Researcher: The target is a DUF5067 domain-containing protein from Eubacteriales.

Target sequence: MKQHKRWLYLLLAGGILLEVSACTQKEPVAPSAPDHIILEDYEIRYKGFTVMQDINENPALVINLDFTNNGKEATSYLWAVSEKAFRDGIGLEVATVFSDPDSYDTVTKAQLTEIVPGKTIEVKSAYVLPDSDTETVEVEFSQNPGKKKGKLSIDLTEAW

Starting minibinder sequence: SELKEKLRQILERAPSKDDLKKMLRMAKKHGAFPEEDIERLEEEMDKKSYEELKEIFEEVIDRL

This is the structural model for those sequences.
Amino acid sequence: MKQHKRWLYLLLAGGILLEVSACTQKEPVAPSAPDHIILEDYEIRYKGFTVMQDINENPALVINLDFTNNGKEATSYLWAVSEKAFRDGIGLEVATVFSDPDSYDTVTKAQLTEIVPGKTIEVKSAYVLPDSDTETVEVEFSQNPGKKKGKLSIDLTEAW
Amino acid sequence: SELKEKLRQILERAPSKDDLKKMLRMAKKHGAFPEEDIERLEEEMDKKSYEELKEIFEEVIDRL
């Protein structure tokens, strides 16, 4: 115990060097990995999530994504990609109404925005969570047209 | 059909009249609705509530 006192001083000095980490800006919970879904004509990059309240004060999972059109024609996310979310194999309902009205415009506006080949747009998806006991949400992405699928697992345990 | 299922998914994620306008433009672009239904929905868009328009969209999708 006491023979580690000098070593503890060195650890404290090293700890001071680690003080660089604290930014005050609140951001969505960042993804761990994998965060990159490759479809045949499209790419989706998972950027993280937030948990918000819907109009009924139920928790809602908001998923932040980058959608890239690598296809040959202009399209929107909602036409190009079928997105579904599940808790324990049970489909989650889409969340479209929030206590913060600005969140609504952001989600719906971007998903139907058409982009040309080579462009990337930020989109958001949102799902009603049945309760705060939800630990994991599985998300499936399917290309339209086509059969290429991708999957994403979101760990919510630290968001509660 | 796969088209019907896709259009139902899009409708579920279109909670405002502005979103229904975008969906109608998308359906027109991709030839997803008959032209008479496109013309009907374009005429009704400013006259009907969101709920009434959603019912018309559902009716059109069900007939595809």

Modeller: All the structures and binding outcomes here are computed predictions, not measurements.

Researcher: Where does the binder variant S16R+M26Q stand relative to the starting design in binding the target?

Modeller: Ahead of it, in the prediction. In the binder's second helix, M26 rests against target W79. Q26 keeps that contact, meets target E114, and hydrogen bonds to target S76, W79 and the backbone of L112. Loop position 16 only trades a glancing contact with target Y104 for one with D105. An amide able to both pack and bond plausibly helps, though neither substitution is tested alone. This variant becomes the template, the design on which further substitutions are made.

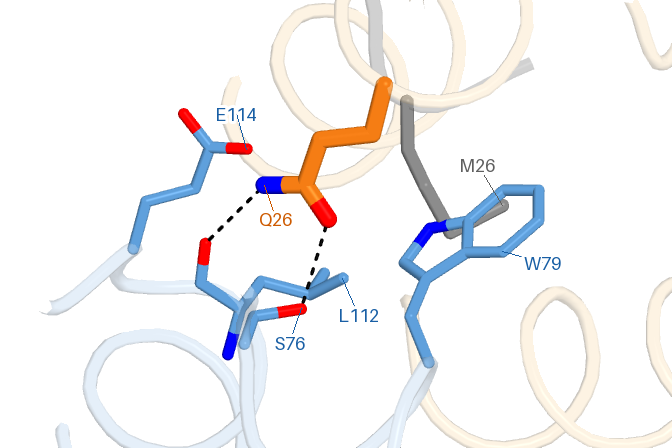
Binder substitution M26Q, with the old side chain in gray, the new one in orange, and target S76, W79, L112 and E114 in blue. The close-ups each come from a single predicted structure, whose polar contacts are dashed; some don't hold up in repeat predictions, and the text doesn't count them.

Researcher: Does I10V weaken the interaction with the target?

Modeller: Yes, the predicted interaction is far weaker. I10, in the binder's first helix, lies against target L78 and W79, and with valine there is no reliable placement of the binder. Valine is only one carbon smaller, which suggests that this hydrophobic patch needs to be closely filled. The template keeps I10.

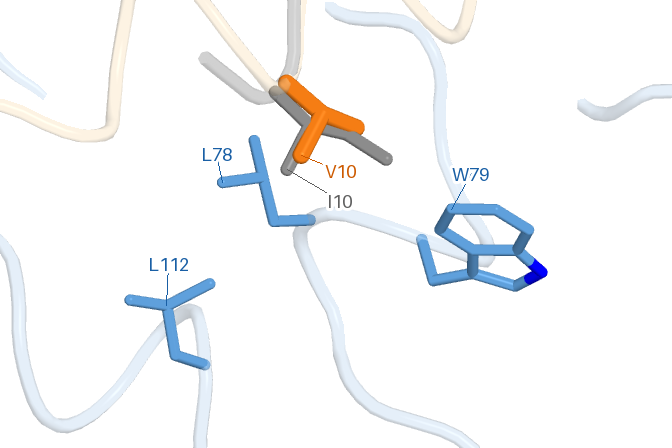
Binder substitution I10V beside target L78, W79 and L112.

Researcher: What's A32M likely to do to binding?

Modeller: Likely diminish it, and the predicted drop is large. A32 sits in a binder loop, just grazing target W79, and the methionine variant has no dependable bound arrangement. There may be too little room for a long side chain, but so faint a contact doesn't establish the cause. A32 stays.

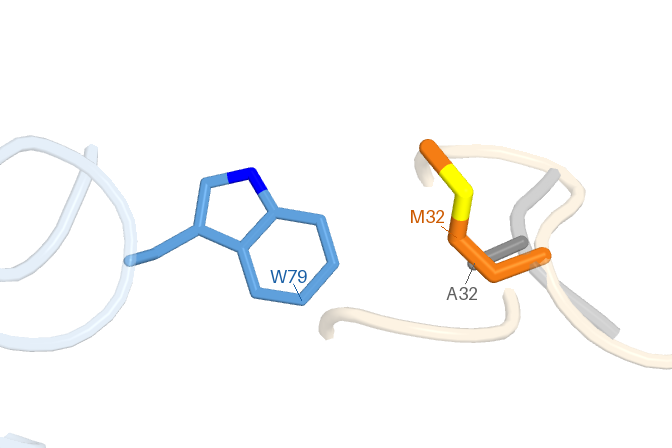
Binder substitution A32M near target W79.

Researcher: True or false: P15H would cost the binder some of its binding.

Modeller: True, much of the predicted binding is lost. The binder's loop residue P15 sits against target T96 and T108. Histidine leans on target Y104 instead, and binder R13 gains a hydrogen bond to target Q111. Proline restricts the backbone, so I infer that its shaping of the loop, its snug fit or both outweigh the new contacts. The template is unchanged.

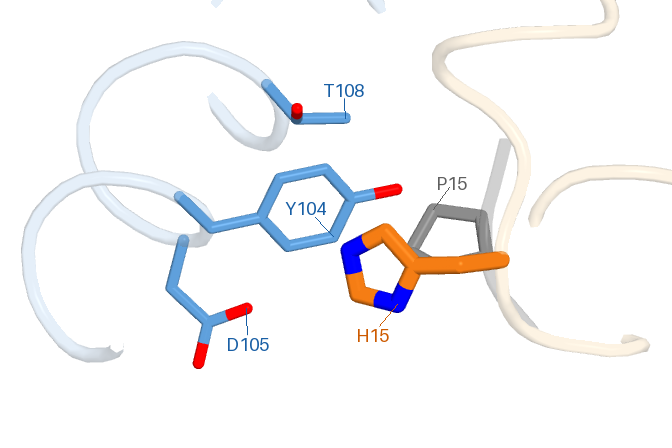
P15H with target Y104, D105 and T108, the old binder superimposed on the new pose.

Researcher: Does E2Y+Q9L weaken or strengthen the association?

Modeller: It weakens the modelled association severely. Both positions are in the binder's first helix, where E2 hydrogen bonds to target N144 and Q9 brushes target S82, E83 and K84. The variant cannot be placed with confidence. More hydrophobic side chains may suit this polar stretch poorly, but either substitution could be responsible, and neither is kept.

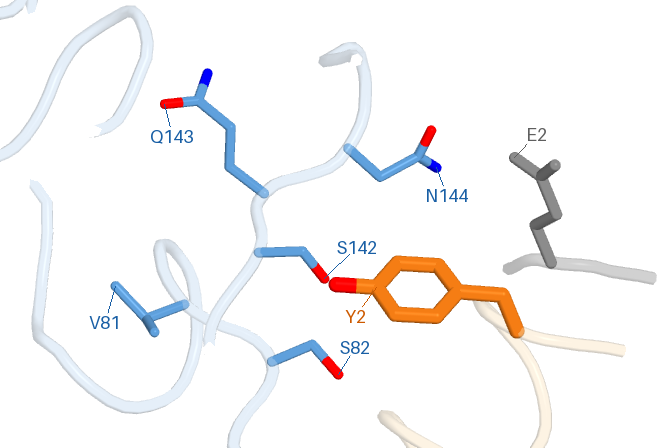
Binder substitution E2Y with target V81, S82, S142, Q143 and N144.

Researcher: Tell me whether R13F+Q26M+H30Y affects how the binder binds.

Modeller: It seems to: predicted binding falls sharply, and no trustworthy complex emerges. In the template, binder R13 lies across target L78 and V94 while hydrogen bonding to Y127 and the E83 backbone. Binder Q26 and H30 both meet target W79. Phenylalanine and methionine cannot reproduce the polar bonds of R13 and Q26, and tyrosine needs more room than histidine. Any of these could contribute, and all three are dropped.

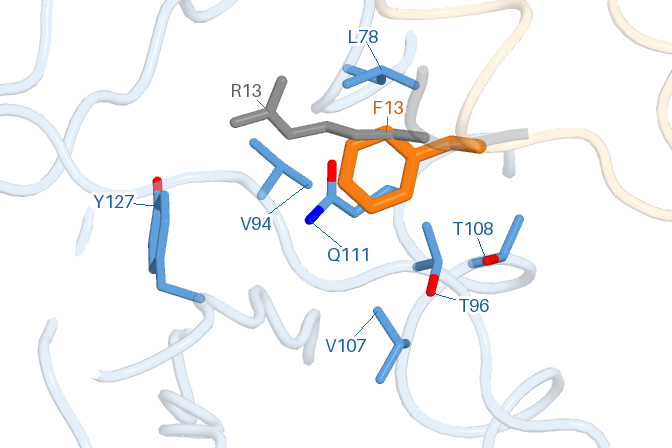
Binder substitution R13F among target residues including L78, V94, Q111 and Y127.

Researcher: Where does K22Y stand relative to the template?

Modeller: Ahead in predicted binding. K22, in the binder's second helix, only packs against target L112. Tyrosine keeps that contact, extends to target L78, and hydrogen bonds to target S76 and the W79 backbone. A ring tipped with a hydroxyl seems well matched to leucines bordered by polar groups.

Elsewhere, binder E2 exchanges its bond to target N144 for a salt bridge with K147, and binder K6 and Q9 settle against target N144 and S82, respectively. Binder L7 leaves target W79, and binder Q26 loses its bond to target S76. Y22 joins the template.

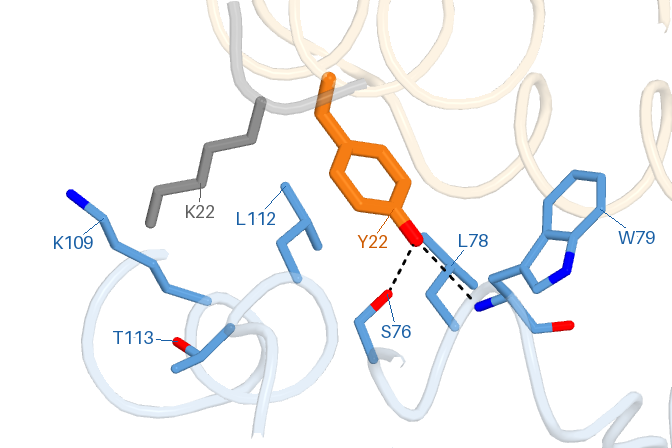
Binder substitution K22Y among target residues including S76, L78, W79 and L112.

Researcher: Does R13Q+D19A weaken the interaction?

Modeller: Yes, it is predicted to. Binder Q13 still touches target V94 but lacks arginine's contacts with L78, E83 and Y127. In the second helix, binder D19 hydrogen bonds to target Y104, whereas alanine merely skims Y104 and L112. A new salt bridge from binder D18 to target K109 apparently fails to make up for these losses. The template keeps R13 and D19.

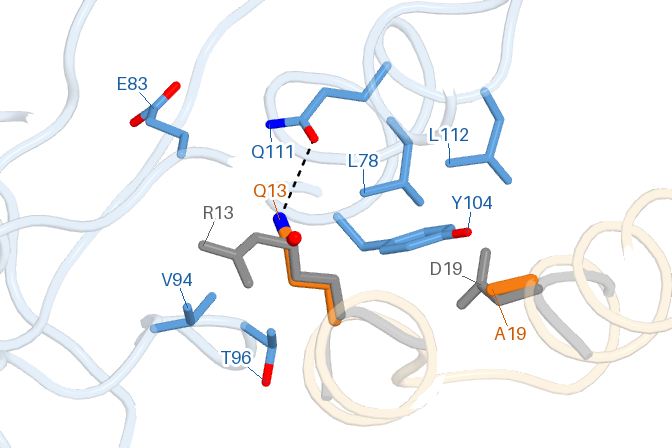
Binder substitutions R13Q+D19A with target residues including L78, E83, V94, Y104 and L112.

Researcher: What's K6R likely to do to binding?

Modeller: It is expected to diminish it greatly. From the first helix, binder K6 hydrogen bonds to target S82 and the backbones of L78, W79 and V81, and rests against W79 and N144. With arginine, the binder finds no convincing position. The charge is the same, so shape is the likely issue: lysine's compact ammonium group may fit a cluster of oxygens that a broad, flat guanidinium cannot. K6 stays.

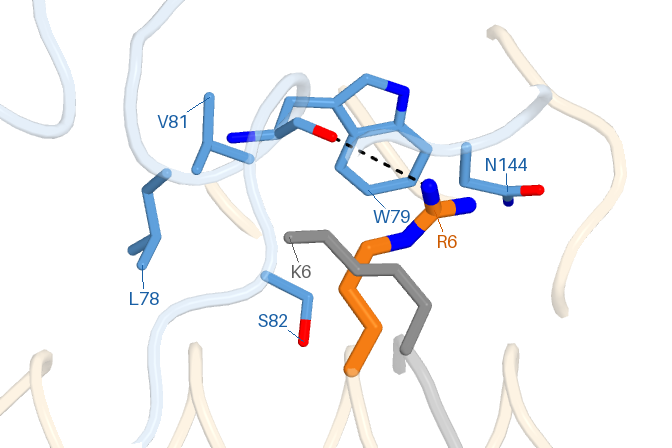
Binder substitution K6R with target L78, W79, V81, S82 and N144.

Researcher: True or false: R13I+Y22S would cost the binder some binding.

Modeller: True, and the computed loss is large, leaving no reliable bound structure. Binder R13 and Y22 both cover target L78 and form hydrogen bonds nearby. Isoleucine has no polar tip, and serine retains a hydroxyl without tyrosine's reach or packing surface. Shortening either could plausibly do the damage. Neither is carried forward.

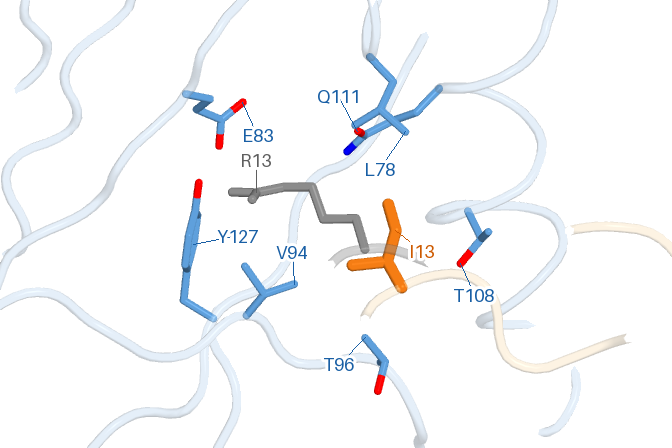
Binder substitution R13I with target residues including L78, E83, V94 and Y127.

Researcher: Does Q9E+A14L+D62E weaken or strengthen the association?

Modeller: It strengthens it, by prediction. Binder A14, in a loop, has no lasting target contact, while leucine reaches target L112. Binder E9 keeps glutamine's packing and hydrogen bond with target S82 but loses a bond to the E83 backbone. Position 62, in the binder's fourth helix, makes no steady contact in either form. Binder Y22 also gains packing against target S76, and binder E12 leaves target V94. The added hydrophobic contact at 14 is an appealing explanation, though it isn't isolated. All three substitutions enter the template.

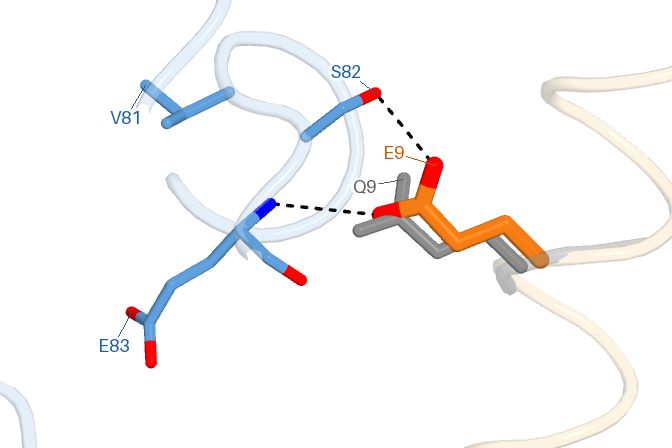
Binder substitution Q9E beside target V81, S82 and E83.

Researcher: Tell me whether R13S+D19W+Y22I affects binding.

Modeller: It seems to: modelled binding is far weaker, with no credible docking arrangement. The variant replaces binder R13 and Y22, which engage target L78 and nearby polar groups, and puts a bulky ring where binder D19 bonds to and rests on target Y104. With so much disturbed, the cause can't be assigned. The template stands.

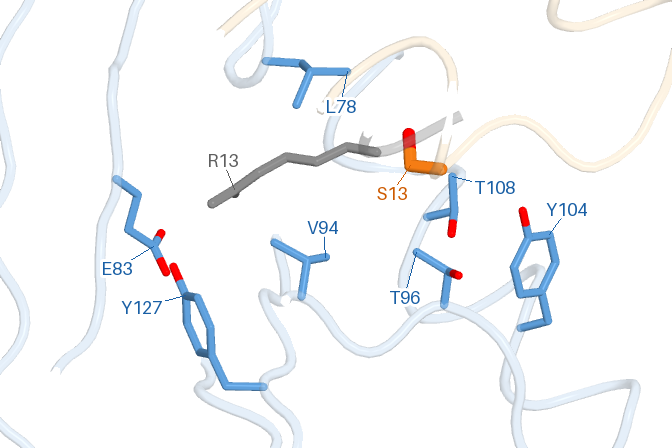
Binder substitution R13S with target residues including L78, E83, V94, Y104 and Y127.

Researcher: Where does R13D+K29M stand relative to the template?

Modeller: Far behind in the prediction, and its placement on the target is uncertain. Binder K29, in the second helix, forms a salt bridge with target E114 and a hydrogen bond to the A74 backbone, which methionine cannot replace. Aspartate at binder position 13 is short and charged, probably a poor partner for target L78 and V94. Either loss may matter, and both substitutions are discarded.

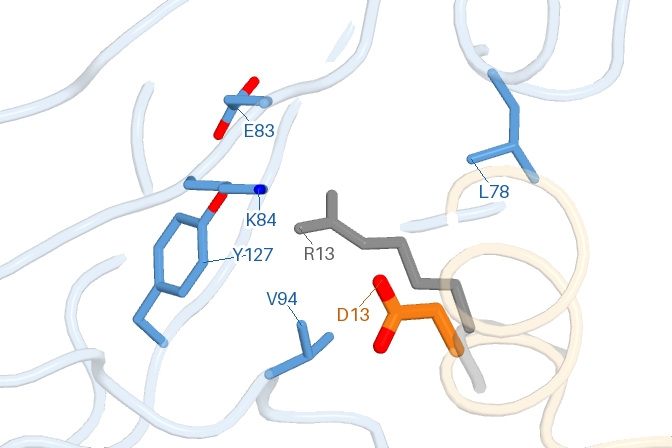
R13D with target L78, E83, K84, V94 and Y127, the variant superimposed on the earlier design's pose.

Researcher: Does H30W weaken the interaction?

Modeller: No, the predicted interaction is essentially unaffected. Binder H30, in the second helix, both touches and hydrogen bonds to target W79. Tryptophan loses the bond but keeps the packing and extends it to target E73. The extra surface may offset the lost bond. With no clear gain, the template retains H30.

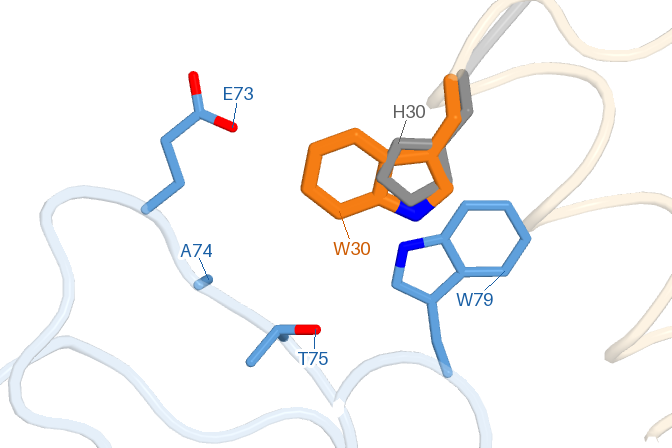
Binder substitution H30W with target E73, A74, T75 and W79.

Researcher: What's R13Y likely to do to binding?

Modeller: Likely nothing much, according to the prediction. Binder Y13 lacks arginine's bonds to target E83 and Y127, yet still covers L78 and V94, adds Q111, and makes a backbone hydrogen bond to Y104. Meanwhile, binder D19 loses its bond to target Y104, and binder R16 comes near the similarly charged target K109. So position 13 can do without a positive charge, and what may matter more is spanning that hydrophobic patch. R13 remains in the template.

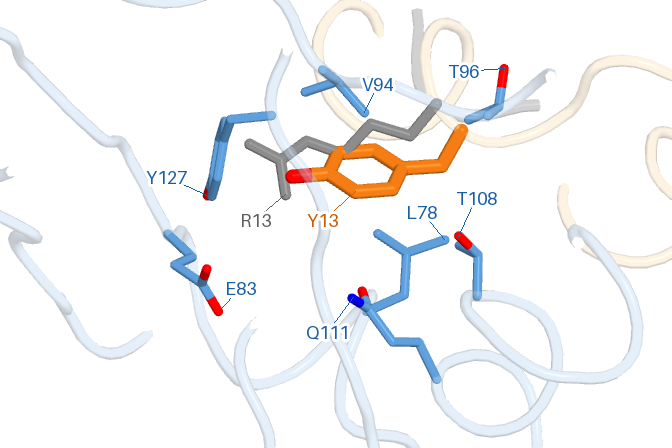
Binder substitution R13Y with target residues including L78, E83, V94, Q111 and Y127.

Researcher: True or false: E9Q+Y22K would cost the binder some binding.

Modeller: True, a great deal of predicted binding is lost. Back at lysine, binder position 22 holds only target L112, giving up S76, L78 and W79. Binder Q9 just brushes target S82, E83 and K84, and binder K6 loses its S82 bond and N144 packing on the target. Renewed contacts of binder L7 with target W79 and binder E12 with target V94 appear not to compensate. This fits the earlier benefit of K22Y, though E9Q may contribute. Both reversions are rejected.

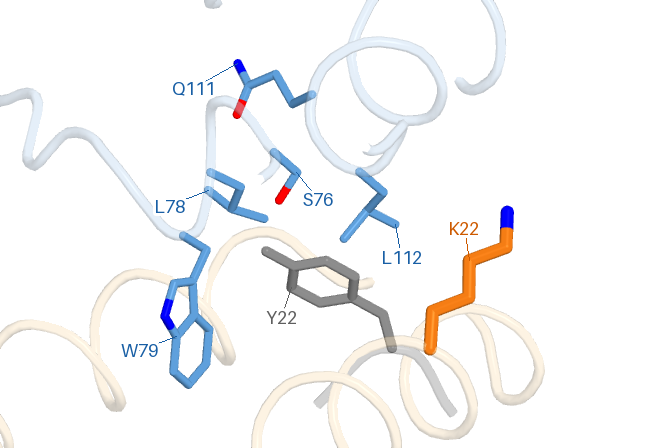
Binder substitution Y22K with target S76, L78, W79, Q111 and L112.

Researcher: Does L14A+H30N weaken or strengthen the association?

Modeller: It greatly weakens the computed association. Binder A14 no longer reaches target L112, binder N30 touches target W79 without histidine's hydrogen bond, and binder Y22 loses its packing against target S76. H30W also gives up that bond at no evident cost, so I suspect the reduced packing surface at 14, 30 or both. The template keeps L14 and H30.

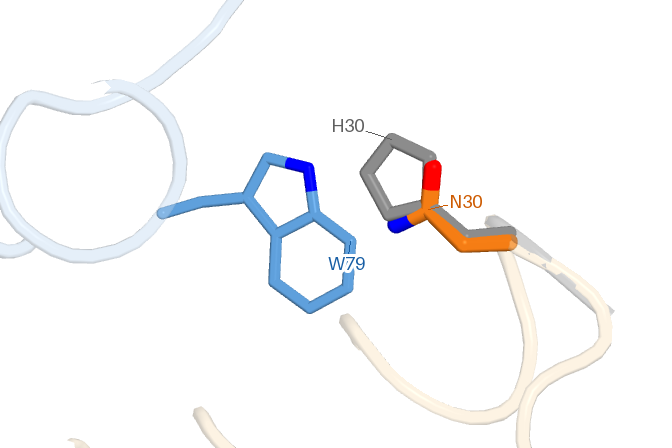
Binder substitution H30N next to target W79.

Researcher: Tell me whether Y22I affects binding.

Modeller: It seems to: predicted binding drops steeply. Like lysine, isoleucine contacts only target L112, losing tyrosine's hold on S76, L78 and the W79 backbone. Binder Q26 gains bonds to target W79 and the L112 backbone, and binder L7 meets target W79, while binder K6 leaves target N144. Hydrophobicity alone appears insufficient at 22, where tyrosine's reach and hydroxyl probably count. Y22 stays.

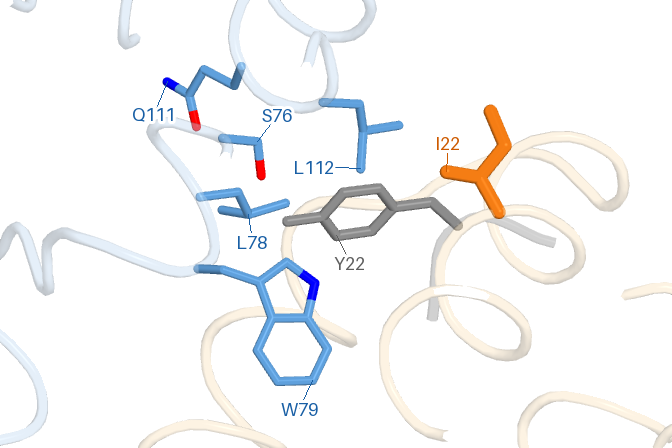
Binder substitution Y22I with target S76, L78, W79, Q111 and L112.

Researcher: Which design comes out best overall?

Modeller: The one carrying Q9E+A14L+S16R+K22Y+M26Q+D62E. It is predicted to bind far better than the starting design, and its interface is modelled with confidence.

Final sequence: SELKEKLREILERLPRKDDLKYMLRQAKKHGAFPEEDIERLEEEMDKKSYEELKEIFEEVIERL

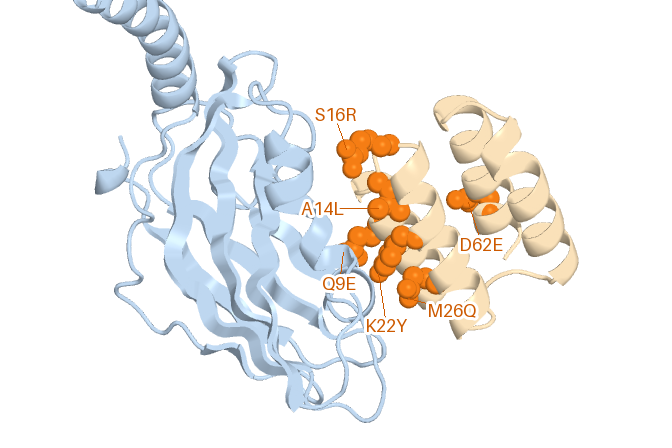
The whole final complex, with the target in pale blue, the binder in pale orange and the side chains that differ from the start as orange spheres.

Researcher: What does this target want from a binder?

Modeller: The predictions favor covering target L78, W79 and L112 while hydrogen bonding to the surrounding backbone and serines. Single substitutions give the firmest guidance on the binder: lysine at 6 for the backbone oxygens around target W79, isoleucine at 10 for close packing, proline at 15 in the loop, and tyrosine at 22 to combine packing with hydrogen bonds. Position 13 accepts arginine or tyrosine, both spanning target L78 and V94, and position 30 accepts a histidine or tryptophan ring against target W79.

With support only from combined substitutions, the predictions also favor binder L14 against target L112, binder Q26 against target W79, and a polar rim. There, binder E2, R16 and K29 form salt bridges with target K147, D105 and E114, respectively, and binder E9 and D19 bond to target S82 and Y104.

They disfavor methionine at binder position 32, histidine at 15, and lysine or isoleucine at 22. Shorter side chains at 13 also fare poorly, though always alongside other substitutions. Even K6R and I10V bring large predicted losses, so at the center of this interface, matching charge or hydrophobicity seems to be of little use unless the shape also fits.